# Mutations in a minibinder against an Lrp/AsnC family regulator

The target is an Lrp/AsnC family transcriptional regulator from a Chloroflexota bacterium.

Target sequence: MLDNLDLNIIQILEEDGRQRFVDIAARMGVAEGTIRKRVKKLLDGNIIKIKAYPNPKRLGFNVIAVMGLQVQMSALRHVAQILEAKPSVQWLAFVTGRYDMLALVIEKTTEDLSRFIEREISAIPSITKTETFINLDVVKGLMSNTIGLIESLKTAKR

Starting binder sequence: DDDKNYQLFMMRSEESGALLVMIYDKKTGRLYFFVLSEKERKEYEEAFKKMSPKEVLEFLEKAQQ

However plausible, all structures and binding effects described here are computed, not measured.

## L8D, S13G and E15A

In the binder's first strand, L8 pairs its backbone with target K140, while S13 hydrogen-bonds to target E131 and lies against F133. In the following loop, E15 bonds to the target backbone at T132. The predicted interface with L8D, S13G and E15A is far worse than that of the incumbent, the best design so far. No reliable pose emerges. Disturbing both ends of the strand may be responsible, but the mutations cannot be judged separately.

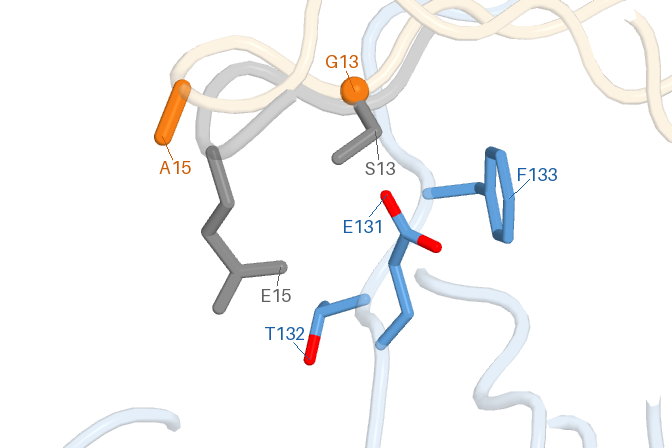
S13G and E15A near target E131, T132 and F133, with the variant overlaid on the earlier pose (old side chains gray, new orange, target blue). Only one of the repeated predictions is pictured each time, with dashes for its possible hydrogen bonds; a bond that most other predictions lack is treated as absent in the text.

## P53D

P53, in the binder's second helix, rests against target K140. The predicted annotation for P53D is strongly affinity-reducing. Although aspartate could pair with lysine, the complex has no dependable placement. Proline's rigidity or nonpolar surface may matter more here than charge.

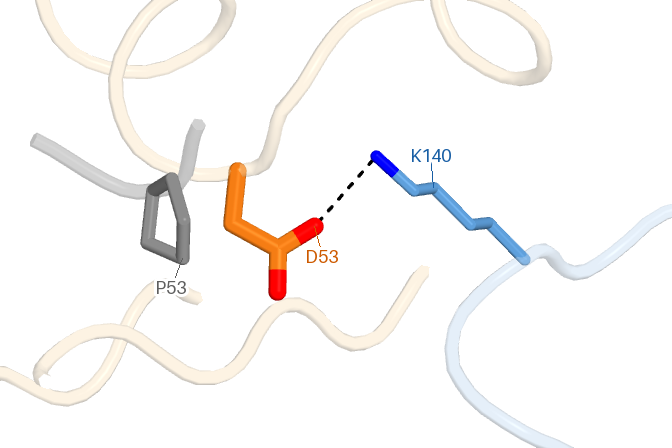
P53D beside target K140.

## F9N

The first-strand residue F9 contacts target L136, G148, L149 and S152. F9N is likely a large setback for predicted binding. The binding mode becomes uncertain, plausibly because a small polar amide cannot cover this largely nonpolar patch as a ring does.

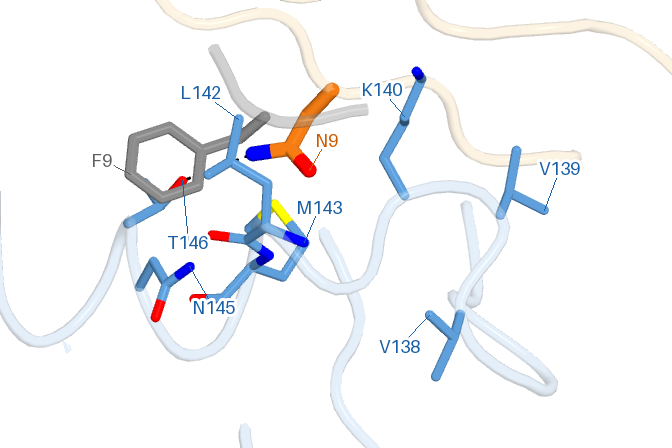
F9N with target V138, V139, K140, L142, M143, N145 and T146.

## A18S

A18, in the binder's second strand, only grazes target E131 and F133. In the computational screen, A18S is predicted to weaken binding. Serine holds no lasting target contact, and the binder adopts a different pose. The local contacts do not explain the shift.

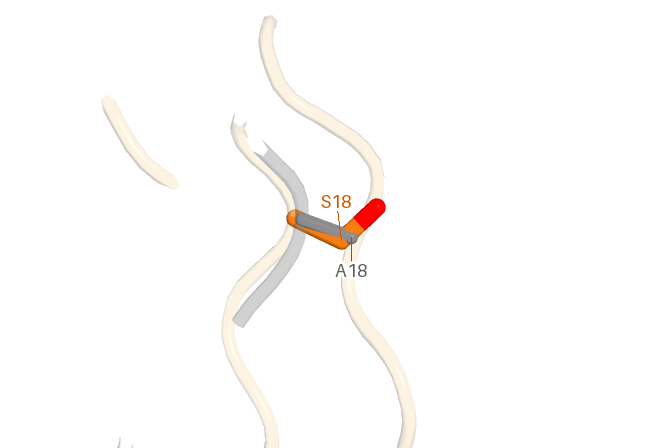
A18S, with the old binder overlaid on the new pose and no target residue close enough to draw.

## E14I

E14, in the loop after the binder's first strand, lies against target I134. For E14I, the computed call is better, and this variant becomes the incumbent. Isoleucine packs against both T132 and I134 and forms a backbone hydrogen bond with T132. The neighbouring binder E15 gains contacts with E131 and T132. A β-branched, nonpolar residue probably suits I134 and favors the extended backbone that prolongs strand pairing.

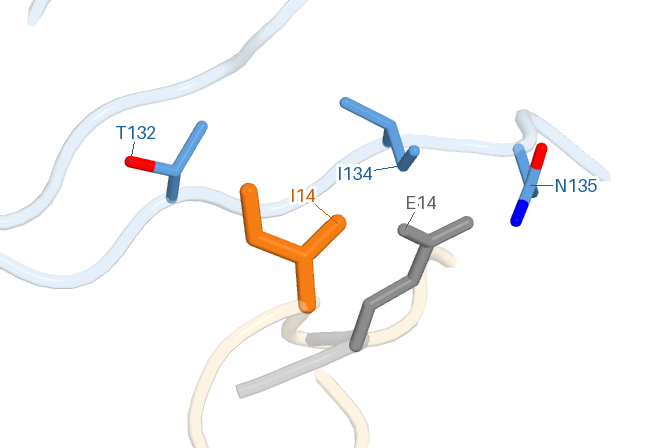
E14I with target T132, I134 and N135.

## R12E

The binder's R12 pairs its backbone with target I134. Predicted binding by the R12E variant trails that of the incumbent. That backbone bond survives, but binder F9 and M11 lose target L136, and M10 loses its pairing with D137. The side chain thus appears to influence how the rest of the strand sits.

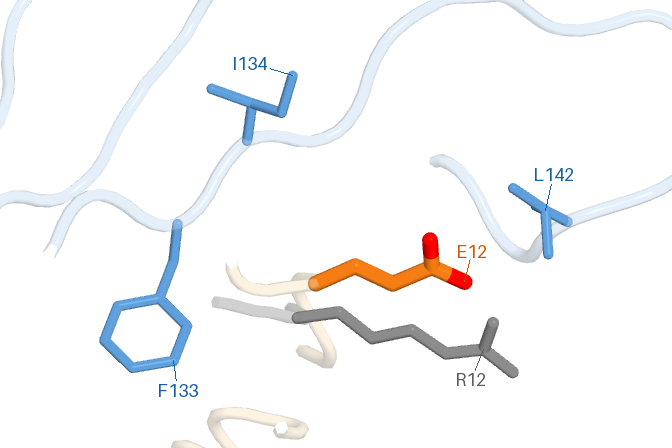
R12E with target F133, I134 and L142.

## K49R

K49, in the binder's first helix, forms a salt bridge with target D137 and touches V139. The modelled interface with K49R is likely about equal to the incumbent's, so lysine stays. Arginine keeps the salt bridge without the V139 contact, suggesting that either cation serves.

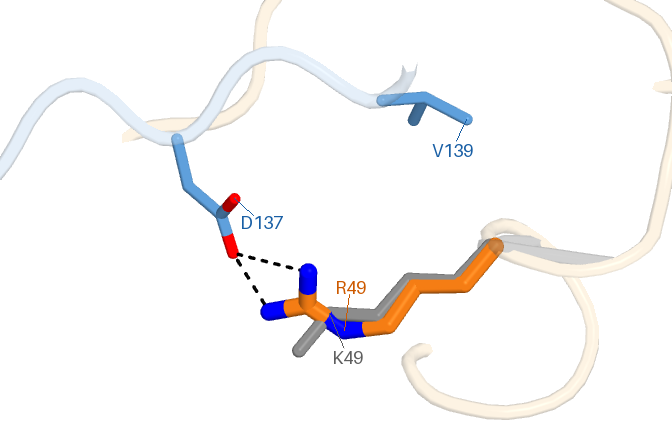
K49R with target D137 and V139, the old binder overlaid on the new pose.

## K4F, L8M and L19A

In the binder, the loop residue K4 skims target L142, and the second-strand L19 skims F133. L8 pairs with the target backbone at V139 and K140 and packs against V139. Together, K4F, L8M and L19A are annotated as affinity-reducing in the prediction. F4 finds no stable partner, M8 merely brushes K140, and A19 remains marginal. Binder M11 gains N135, but the L136 and D137 contacts lost with R12E disappear here too. Looser strand pairing is a plausible cause, though no single mutation can be blamed.

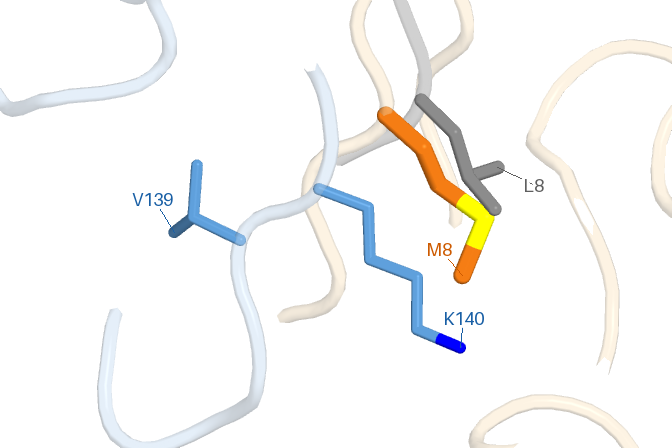
L8M with target V139 and K140.

## E15M

The binder's E15 sits against target E131 and T132, hydrogen-bonding to the latter's side chain and backbone. E15M is likely a major setback for computed affinity. Methionine removes the like-charge pairing with E131 but keeps no steady hold on the target. The hydrogen bonds apparently outweigh any repulsion.

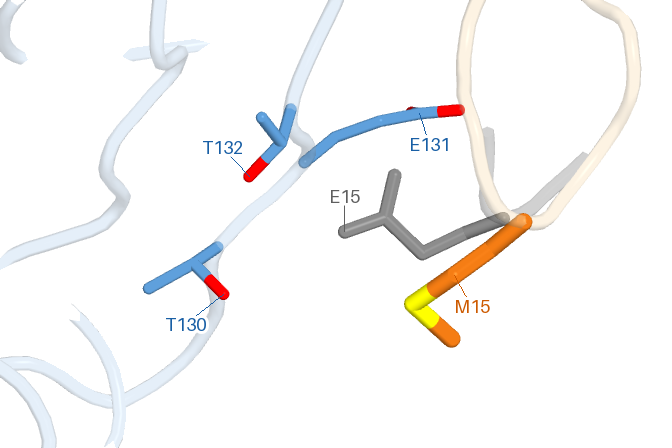
E15M with target T130, E131 and T132.

## L8A, F9W and M11F

These mutations all lie in the binder's first strand. L8 pairs with target V139 and K140; F9 contacts L136, V138, G148, L149 and S152; and M11 contacts A65, V66, F133, I134 and L136. The screen predicts that L8A, F9W and M11F together strengthen binding, and all three join the incumbent.

A8 now lightly touches target S144, while W9 covers S144, G148, L149 and S152. F11 lies against V66, F133, I134, N135 and L149, and binder M22 gains W91. Target D137 loses its bonds to binder M10 and K49, but also its like-charged neighbour, binder E45. Larger rings probably fill the nonpolar surface between the target's strands and helix better, although the gain belongs to the set.

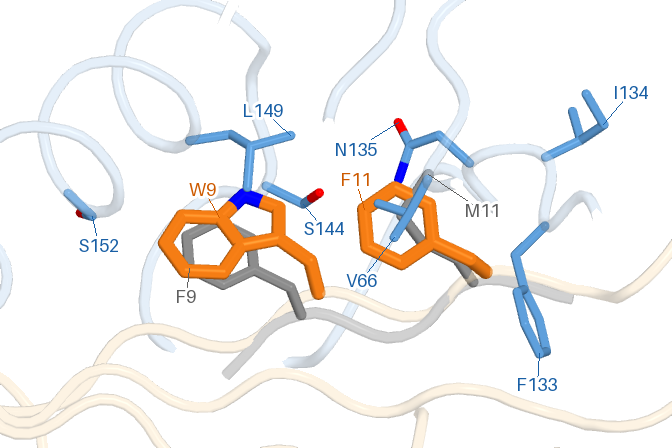
M11F and F9W with target V66, F133, I134, N135, S144, L149 and S152.

## M10V, S13V and E15Y

The binder's M10 now hydrogen-bonds through its backbone to target N135 and L136 and packs against L136 and V139. S13 bonds to E131, and E15 to T132. The computed call for M10V, S13V and E15Y is far worse. No trustworthy pose is found. Losing E15 could suffice, given E15M, but the other mutations may contribute.

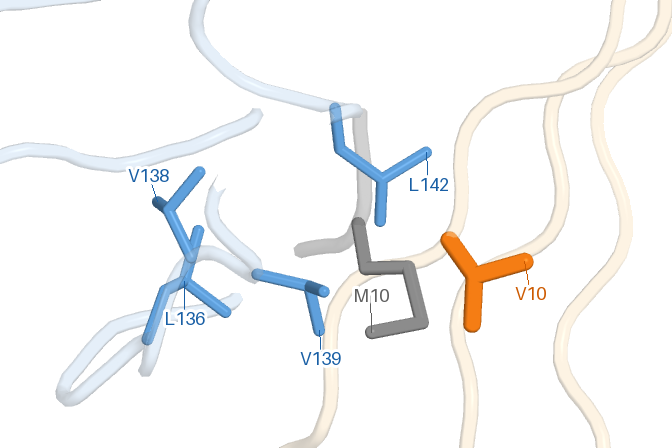
M10V with target L136, V138, V139 and L142.

## R12W, Y24S and K50W

Binder R12 pairs with target I134 and now also lies against L136. Y24, in the second strand, packs against target S152 and A156 and bonds to T155, while K50, in the first helix, has no persistent contact. Modelled binding with R12W, Y24S and K50W falls short of the incumbent's.

W12 preserves arginine's contacts, S24 makes only a hydrogen bond to S152, and W50 stays off the target. Binder M22 trades W91 for L149, L31 loses W91, and F33 loses V95. Removing the tyrosine ring may loosen the sheet's packing, but this variant does not isolate that effect.

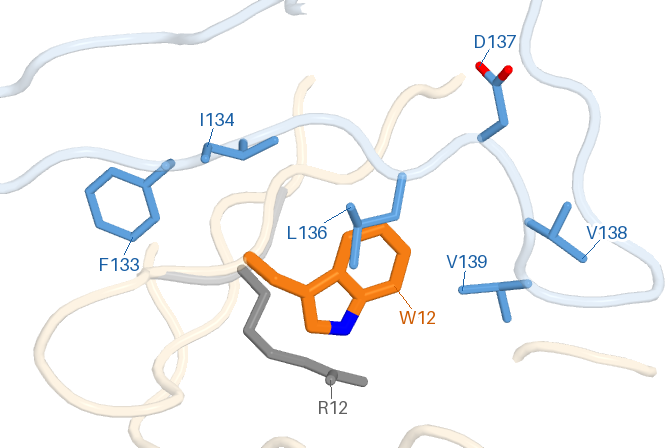
R12W with target F133, I134, L136, D137, V138 and V139.

## D3G

D3, near the binder's N terminus, makes no regular contact with the target. The predicted interface with D3G is about as good as the incumbent's, and the mutation is not retained. Glycine is equally detached, consistent with a position outside the interface.

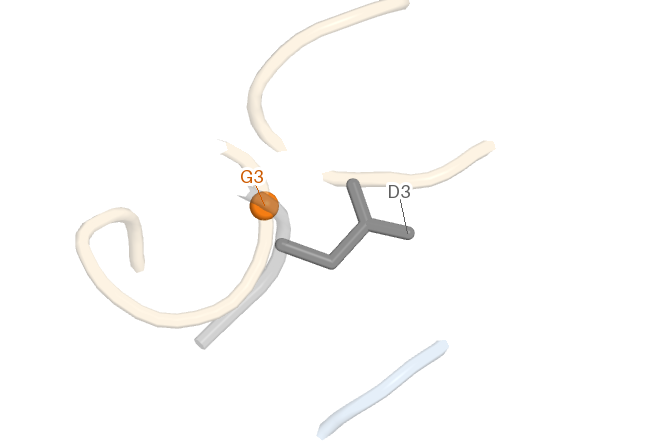
D3G, with no target residue close enough to draw.

## K50Q

The binder's helical K50 likewise has no stable target partner. K50Q is annotated as affinity-enhancing in the prediction and enters the incumbent. Glutamine only brushes target K140, but binder A8 and W9 gain hydrogen bonds to the S144 backbone, and V35 gains F133. Removing a positive charge near K140 may let the complex settle more closely, so the benefit is probably indirect.

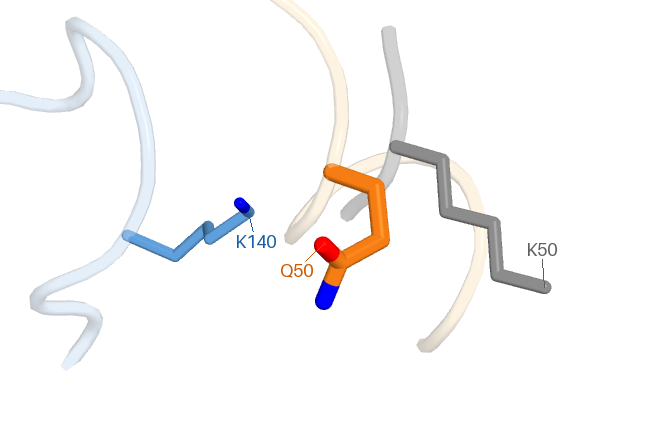
K50Q beside target K140.

## V56E

V56, in the binder's second helix, does not consistently touch the target. V56E is likely a setback for predicted binding. Glutamate forms a salt bridge with target K140, which also bonds to the backbone of binder F48 and M51. However, A8 and W9 lose S144. Capturing K140 may draw the target's loop out of a more favorable arrangement.

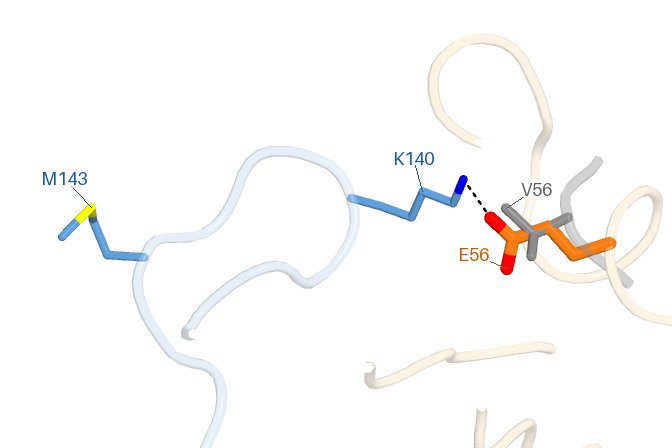
V56E with target K140 and M143.

## R12N

Binder R12 still pairs with target I134 and packs against L136. In the screen, R12N is predicted to weaken binding. Asparagine keeps the backbone bond but touches V139 instead of L136. Binder M10 also loses L136, and W9 loses its hydrogen bond to S144. Glutamate and asparagine both disturb contacts around L136, whereas tryptophan keeps its own, so side-chain reach may be what matters.

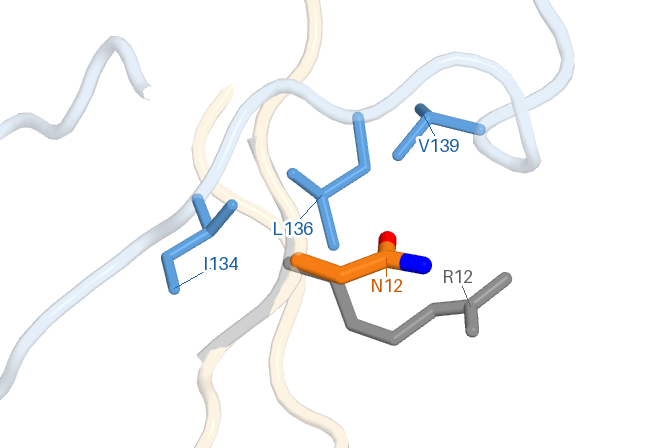
R12N with target I134, L136 and V139.

## F11L

The binder's F11 lies against target V66, F133, I134, N135 and L149. For F11L, the computed call is worse. Leucine keeps the first three contacts and adds L136, but loses N135 and L149. Binder M10 gains V139 while losing its backbone bonds to N135 and L136, and A8 unpairs from S144. The ring seems to bridge the target's strand and helix in a way leucine cannot.

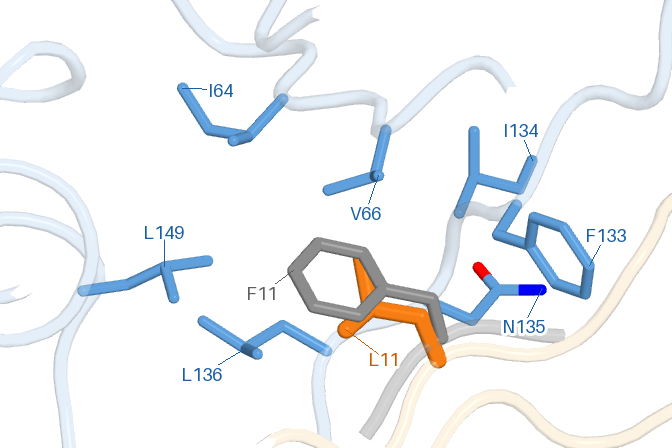
F11L with target I64, V66, F133, I134, N135, L136 and L149.

## M22F

M22, in the binder's second strand, rests on target W91. Predicted binding by the M22F variant lags behind the incumbent's. Phenylalanine adds contacts with V66, L102 and L153, yet binder A8 and W9 lose their bonds to S144, and V35 loses F133. A rigid ring may prop the surfaces apart where flexible methionine fits.

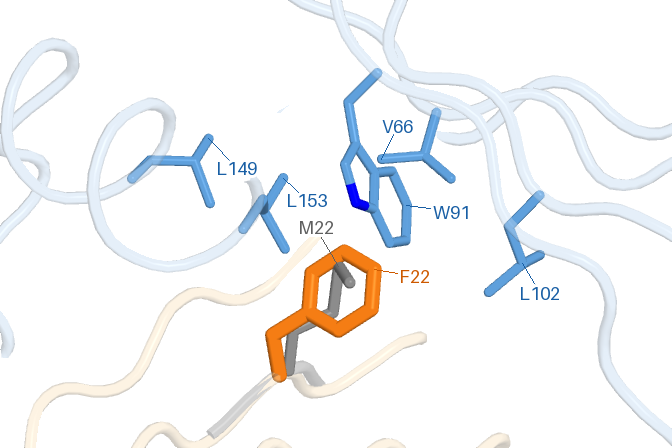
M22F with target V66, W91, L102, L149 and L153.

## What the target asks of a binder

The best design carries L8A, F9W, M11F, E14I and K50Q. It is predicted to bind far better than the starting design, with a confidently modelled interface.

Final binder sequence: DDDKNYQAWMFRSIESGALLVMIYDKKTGRLYFFVLSEKERKEYEEAFKQMSPKEVLEFLEKAQQ

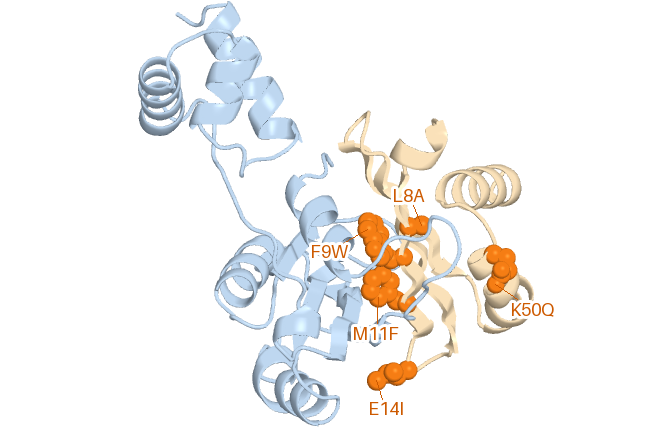
The final complex, with the target pale blue, the binder pale orange and side chains differing from the start as orange spheres.

The predictions favor a binder strand paired with target T132, I134 and L136 and anchored at S144. Along it, they favor aromatics at binder positions 9 and 11, facing the target helix around L149 and the V66/F133 surface, accompanied by alanine at 8. Position 12 suits a long side chain such as arginine, and position 14 a branched nonpolar one against target I134. Binder S13 and E15 supply hydrogen bonds to target E131 and T132, with glutamate at 15 preferred despite its like-charged neighbour.

Elsewhere in the binder, the models favor flexible methionine at 22, alanine at 18, neutral glutamine at 50 and proline at 53. Y24, L31, F33 and V35 extend the packing, although none is varied alone. They disfavor a small polar residue at 9, shorter side chains at 12, acids at 53 or 56, and any added bulk or salt bridge that costs the backbone hydrogen bonds to the target.